User: A tryptophan, bulky and aromatic, sits in a loop near the start of my target, a bacterial transferase hexapeptide repeat protein. I have a 64-residue minibinder to go with it.

Target: MSASEPPAVPLGTPAAAGPIILPHRGIWPRIASDAFIAPGAVVIGDVEIGARTSVWFGCVLRGDVHHIRIGARTNIQDGTIVHVTGGHLGTLIGDDITIGHRALLHACTLESNCFVGMGAIVMDGAVVESWAMVAAGALVTPGKRVESRSLWAGSPAARKRDLSAEDIAFFPESARKYADLADIYVEEM

Starting binder: MEENDKPPTKEELEILEKNSEKYPQIYYNAQYFYKLFKAGQKPPDPESFKKFMKKVRKLVKKLK

Co-folded model of the target and the binder:
């Protein structure tokens, strides 16, 4: 490779890249106008994203062989992957949920007001009930039900303890903080 | 049909693109809605969409 002149385009030129939003078989993702979809995130096909929900950098939400439904004020943190199982199971994610960095959600149901720790894997047919917590790095195997007000941890995940009132109080605060943060990105202050 | 019921125009996208370093999120969202409507689909929340388009049109007028 020969040395060449620097590119004519100066550093700091407006990025051409933003979120990658693509249809699948003519079905486009339907995204609330006040949701934040970060640059580098990928959203494909039959995906619905509710008001003030944020999808952070490097996420992949691929609703190609089934649907993905995501409620309001939910935050899906950096590098999280959401997929589905064709012909059988979509992925359903409710309101006011924190889904930590690099989670993997595959054909599962997260009920409103639950909490999924970073690096967790939640597999086909699993249900995380309202006010339940999946610990960081946990593997929730297919069909498991993480009961309300419980903490599940480990690989494979198992019930470890009841959640305290203080634990539960953190869930809506986390969701609110992320919705507020996303508003800043949307407003371009 | 109200102006704010309509998606961004090509001209509006060009103005937003030129200013996208300062207003990247408005540009990305406008670009998405342009494509969505061109595909014959509609946003899931019409009232939130109208609010967004009001913001777009106000900004574009300022940037002209």
């Amino acid at each position: 490779m020969s040395a060449s002149e620097p590119p004519a385009v100066p550093l700091g030129t407006p990025a051409a890249a933003g979120p990658i939003i693509l249809p699948h078989r003519g079905i486009w993702p339907r995204i609330a106008s006040d949701a934040f979809i970060a640059p580098g995130a990928v959203v494909i096909g039959d995906v619905e994203i509710g008001a003030r929900t944020s999808v952070w950098f490097g996420c992949v939400l691929r609703g190609d062989v089934h649907h993905i439904r995501i409620g309001a004020r939910t935050n899906i943190q950096d590098g999280t992957i959401v997929h589905v199982t064709g012909g059988h199971l979509g992925t359903l994610i409710g309101d006011d949920i924190t889904i930590g960095h690099r989670a993997l959600l595959h054909a599962c149901t997260l009920e409103s007001n639950c909490f999924v720790g970073m690096g967790a894997i939640v597999m086909d047919g699993a249900v995380v009930e309202s006010w339940a917590m999946v610990a960081a790095g946990a593997l929730v195997t297919p069909g498991k039900r993480v009961e309300s007000r419980s903490l599940w941890a480990g690989s494979p995940a198992a019930r470890k303890r009841d959640l305290s009132a203080e634990d539960i109080a953190f869930f809506p605060e986390s969701a609110r903080k992320y919705a507020d943060l996303a508003d800043i990105y949307v407003e371009e202050m | 049909m109200e102006e704010n019921d309509k998606p961004p125009t090509k001209e509006e996208l060009e103005i937003l693109e030129k200013n996208s370093e300062k207003y990247p999120q408005i540009y990305y969202n406008a670009q998405y809605f342009y494509k969505l409507f061109k595909a014959g689909q509609k946003p899931p929340d019409p009232e939130s969409f109208k609010k967004f388009m009001k913001k777009v049109r106000k900004l574009v007028k300022k940037l002209k």

How do edits to this binder fare?

Model: Every structure and binding outcome here is a computational estimate, and none has been measured. Each variant is compared with the working design, the best so far. Initially that is the starting binder, which has no reliable placement on the target, so its contacts are unknown.

User: Do glutamate in place of Gln25 and tyrosine in place of Leu36, both in the binder's second helix, strengthen its hold?

Model: No, predicted binding gets weaker. The pose stays uncertain, so contacts cannot explain why.

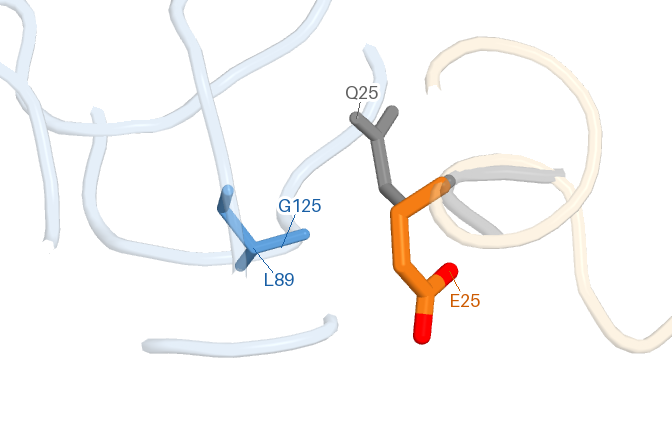
Glutamate in place of Gln25 near target Leu89 and Gly125, with the old binder overlaid on the new pose, the old side chain gray, the new one orange and target residues blue. Each close-up shows one of several predicted models, with close polar atoms joined by dashes; the text goes by what most predictions agree on, which may be fewer bonds.

User: Does the variant with only tyrosine in place of Leu36 lose affinity?

Model: Yes, predicted affinity is lost, again without a settled pose. Tyrosine may account for the previous loss, leaving the glutamate's effect unknown.

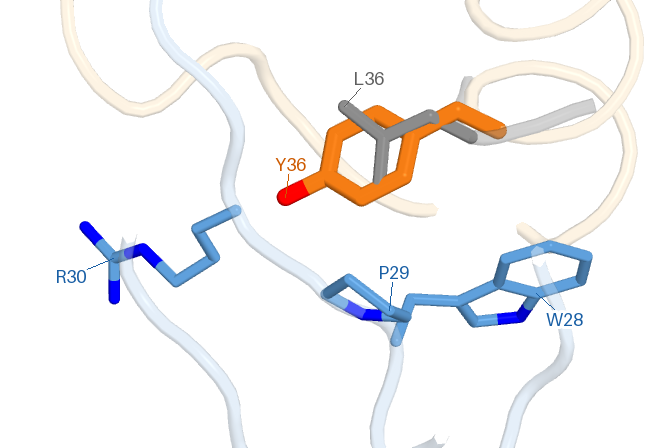
Tyrosine in place of Leu36, with target Trp28, Pro29 and Arg30.

User: Judge valine in place of Ile26, in the same helix: does binding drop?

Model: No, it is predicted to hold steady. The smaller side chain leaves the placement unresolved and is not kept.

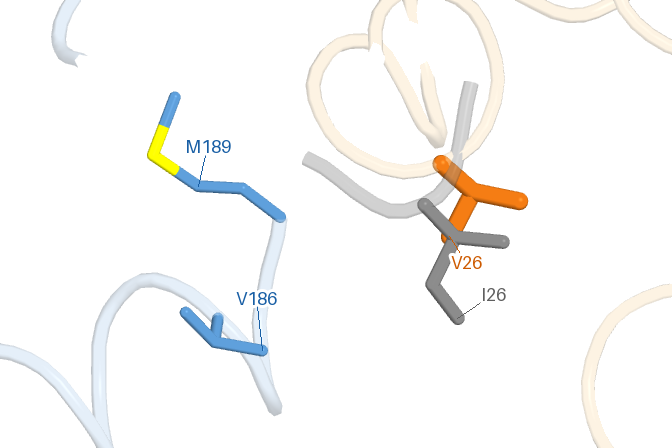
Valine in place of Ile26, with target Val186 and Met189.

User: Does arginine in place of Gln41, in the loop after that helix, strengthen binding?

Model: No, modelled binding weakens. Arginine adds length and positive charge, but without a trustworthy pose the cause is unclear.

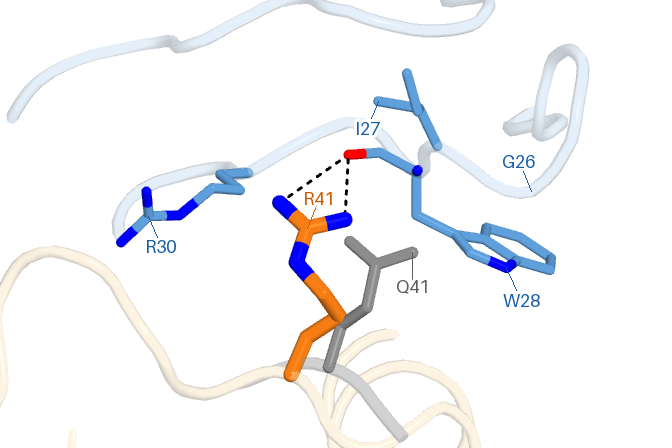
Arginine in place of Gln41, with target Ile27, Trp28 and Arg30.

User: Does phenylalanine in place of Tyr28, in the second helix, cost affinity?

Model: No, predicted affinity is preserved. Removing the hydroxyl does not settle the pose, and the starting binder remains the working design.

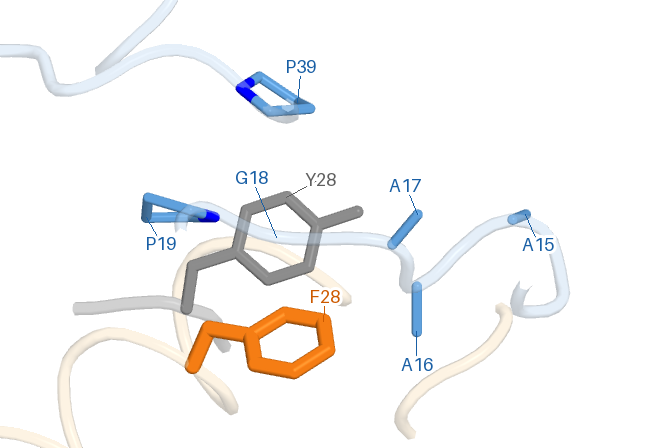
Phenylalanine in place of Tyr28, with target Ala17, Gly18 and Pro19.

User: Judge leucine in place of Pro44, in the binder's loop: does binding drop?

Model: No, it climbs sharply in the prediction, and a clear pose emerges. Leu44 rests against target Arg30 and Glu48, probably using the nonpolar stretches of their side chains. Removing proline may also free the loop to fit. This becomes the working design.

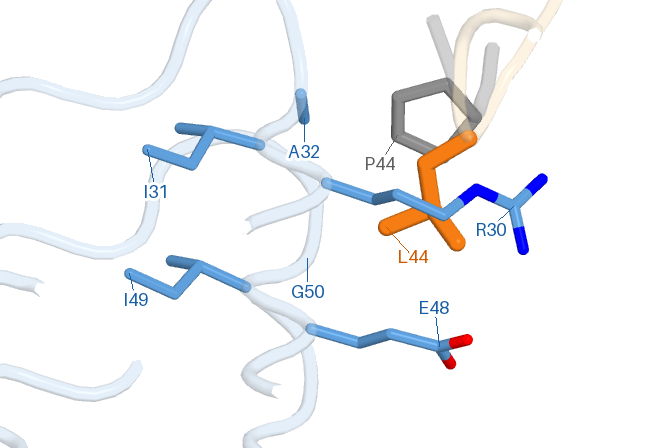
Leucine in place of Pro44, with target Arg30, Glu48 and their neighbors.

User: In that design, Tyr32 of the second helix lies against target Ile21, Pro29 and Ile31, hydrogen bonding to the backbone of the latter two. Does asparagine in its place strengthen binding?

Model: No, predicted binding stays roughly where it was. Asn32 touches only target Ile21. Elsewhere, binder Gln41 gains contact with target Ile27, while binder Ser48 loses its hydrogen bond to target Ser33. The contacts do not explain why losing so much costs so little. Tyrosine stays.

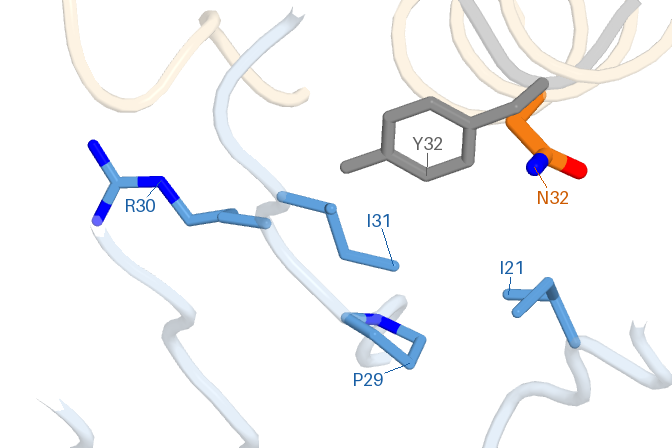
Asparagine in place of Tyr32, with target Ile21, Pro29 and Ile31.

User: Binder Gln41 leans on target Trp28 and hydrogen bonds to its backbone. Does glutamate in its place lose affinity?

Model: Yes, computed affinity falls. Glu41 still touches the tryptophan, but the hydrogen bond disappears. Glutamine's amide can donate to a backbone carbonyl and charged glutamate cannot, which may explain the loss.

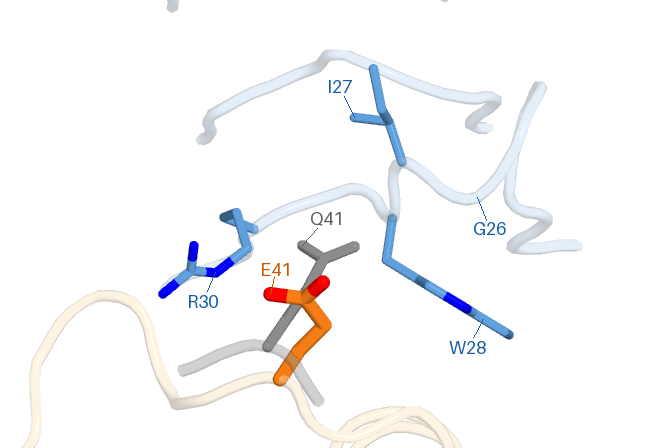
Glutamate in place of Gln41, with target Ile27, Trp28 and Arg30.

User: Lys42, in the binder's loop, hydrogen bonds through its backbone to target Arg30. With valine in its place, does binding drop?

Model: No, modelled binding holds steady. The bond survives, presumably because it needs no lysine side chain, and binder Tyr28 gains a hydrogen bond to the backbone of target Ala16. The edit is not carried forward.

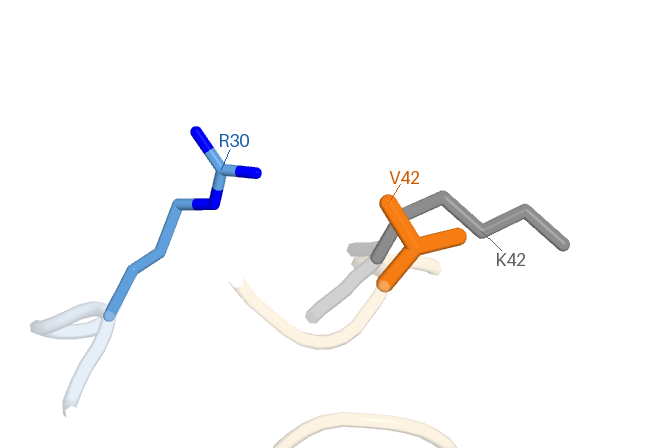
Valine in place of Lys42, with target Arg30.

User: Does isoleucine in place of Tyr32, the ring against target Ile21, Pro29 and Ile31, strengthen binding?

Model: No, predicted binding gets far weaker, and the pose becomes unreliable. Losing the ring and its hydrogen bonds seems insufficient as an explanation, since asparagine is tolerated. Isoleucine branches close to the backbone and may fit this spot poorly.

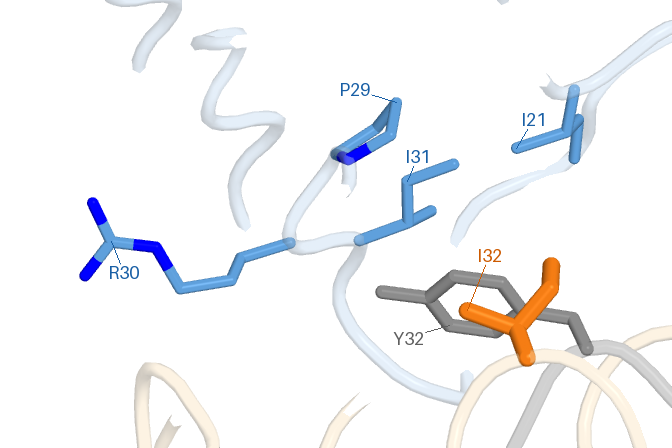
Isoleucine in place of Tyr32, with target Ile21, Pro29 and Ile31.

User: Does phenylalanine in place of Gln41, which touches and hydrogen bonds to target Trp28, lose affinity?

Model: Yes, predicted affinity is lost. The ring contacts target Ile27 and Trp28 but makes no hydrogen bond. With arginine, a potential donor, also faring worse in the starting binder, the position seems to favor a neutral donor of glutamine's size.

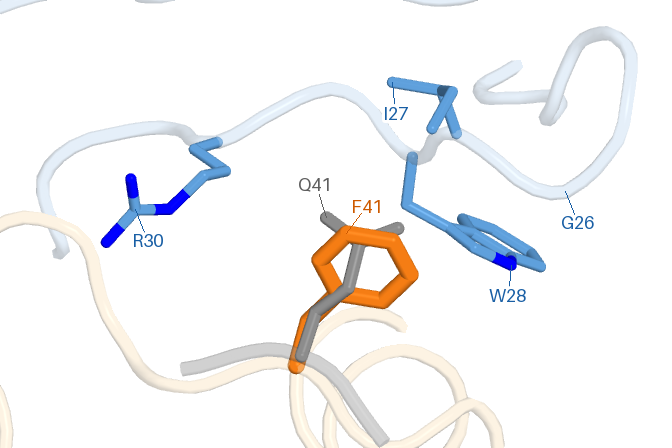
Phenylalanine in place of Gln41, with target Ile27, Trp28 and Arg30.

User: Ala39, in the second helix, sits against target Trp28. Judge glutamate in its place: does binding drop?

Model: Yes, it drops steeply in the prediction, and no dependable pose remains. A longer, charged side chain probably cannot fit where alanine's methyl meets the tryptophan.

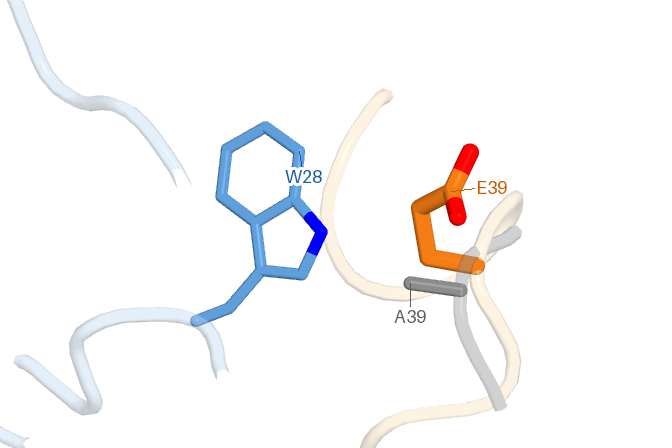
Glutamate in place of Ala39, with target Trp28.

User: Does arginine in place of Lys42, whose backbone bonds to target Arg30, strengthen the hold?

Model: No, modelled binding gets weaker, although that bond persists. The backbone of binder Phe49 gains a hydrogen bond to target Ser33, while binder Asn29 loses its bond to that serine's backbone. These shifts do not clearly explain why arginine hurts where valine is tolerated.

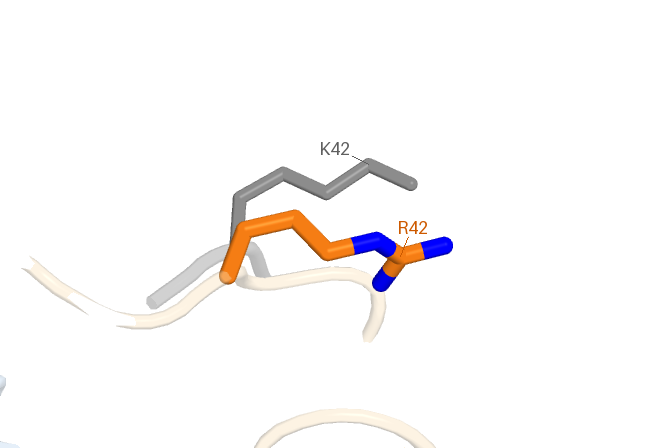
Arginine in place of Lys42, with no target residue close enough to draw.

User: Neither Glu21, in the binder's first helix, nor Asp45, in its loop, contacts the target consistently. Does a variant with glycine in place of Glu21 and glutamate in place of Asp45 lose affinity?

Model: No, it gains predicted affinity. Gly21 just grazes target Thr13 and Pro14, while Glu45 lies near target Asp34, a pairing of like charges that would normally repel. These contacts do not explain the gain, and neither edit can be credited alone. Both enter the working design.

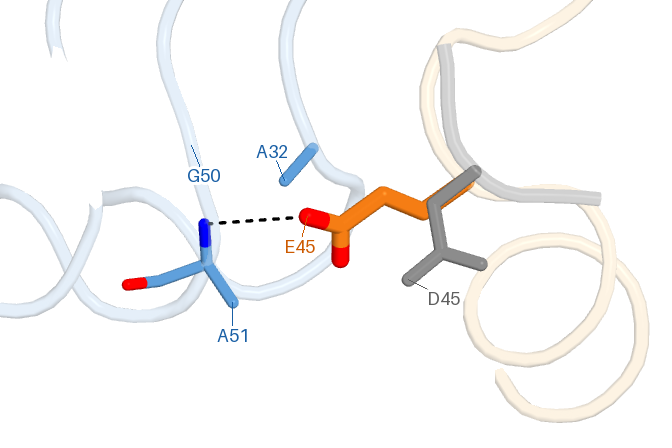
Glutamate in place of Asp45, with target Ala32, Gly50 and Ala51.

User: Asn29, in the second helix, hydrogen bonds to the backbone of target Ser33. With methionine in its place, does binding drop?

Model: No, computed binding climbs. Met29 gives up the hydrogen bond and lies against the serine instead. Its flexible, nonpolar side chain may cover this patch well enough to outweigh the lost bond. The edit is kept.

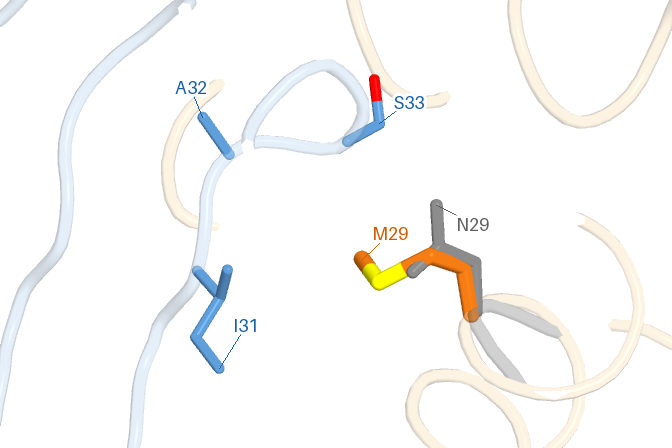
Methionine in place of Asn29, with target Ile31, Ala32 and Ser33.

User: Which design comes out best overall?

Model: The one carrying Gly21, Met29, Leu44 and Glu45. It is predicted to bind far better than the starting binder, with a confidently modelled interface.

Final binder: MEENDKPPTKEELEILEKNSGKYPQIYYMAQYFYKLFKAGQKPLEPESFKKFMKKVRKLVKKLK

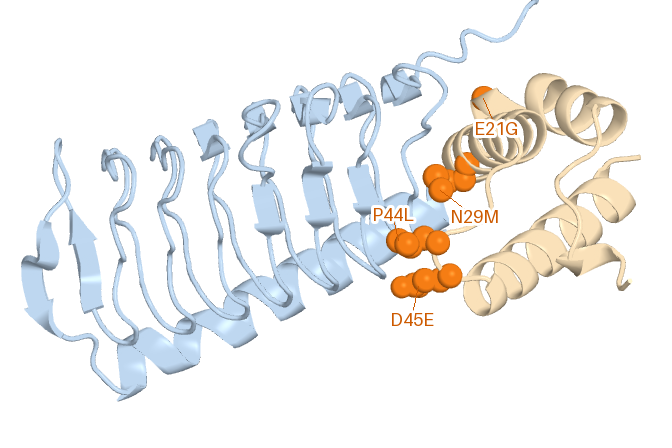
The whole final complex, with the target pale blue, the binder pale orange and side chains that differ from the start as orange spheres.

User: What does this target want from a binder?

Model: The predictions favor a close fit along the target's loop from Trp28 to Ser33. Binder Lys35, Leu36, Ala39 and Gln41 surround the tryptophan, where a small side chain at 39 and a neutral, hydrogen-bonding amide at 41 seem preferred. The backbone of binder Lys42 and Pro43 bonds to target Arg30, and leucine at 44, against target Arg30 and Glu48, brings the largest predicted gain.

Around target Ser33, methionine is favored at binder position 29, alongside Phe33, Ser48 and Phe52. Binder Tyr32 covers target Ile21, Pro29 and Ile31, though asparagine does about as well. Farther out, binder Tyr28 lies along target Ala17 to Pro19, and binder Pro24 and Gln25 meet target Met189, although no variant establishes what those contacts contribute.

In the binder, the predictions argue most strongly against isoleucine at 32, glutamate at 39 and retaining proline at 44. They also disfavor tyrosine at 36, arginine at 42, and arginine, glutamate or phenylalanine at 41.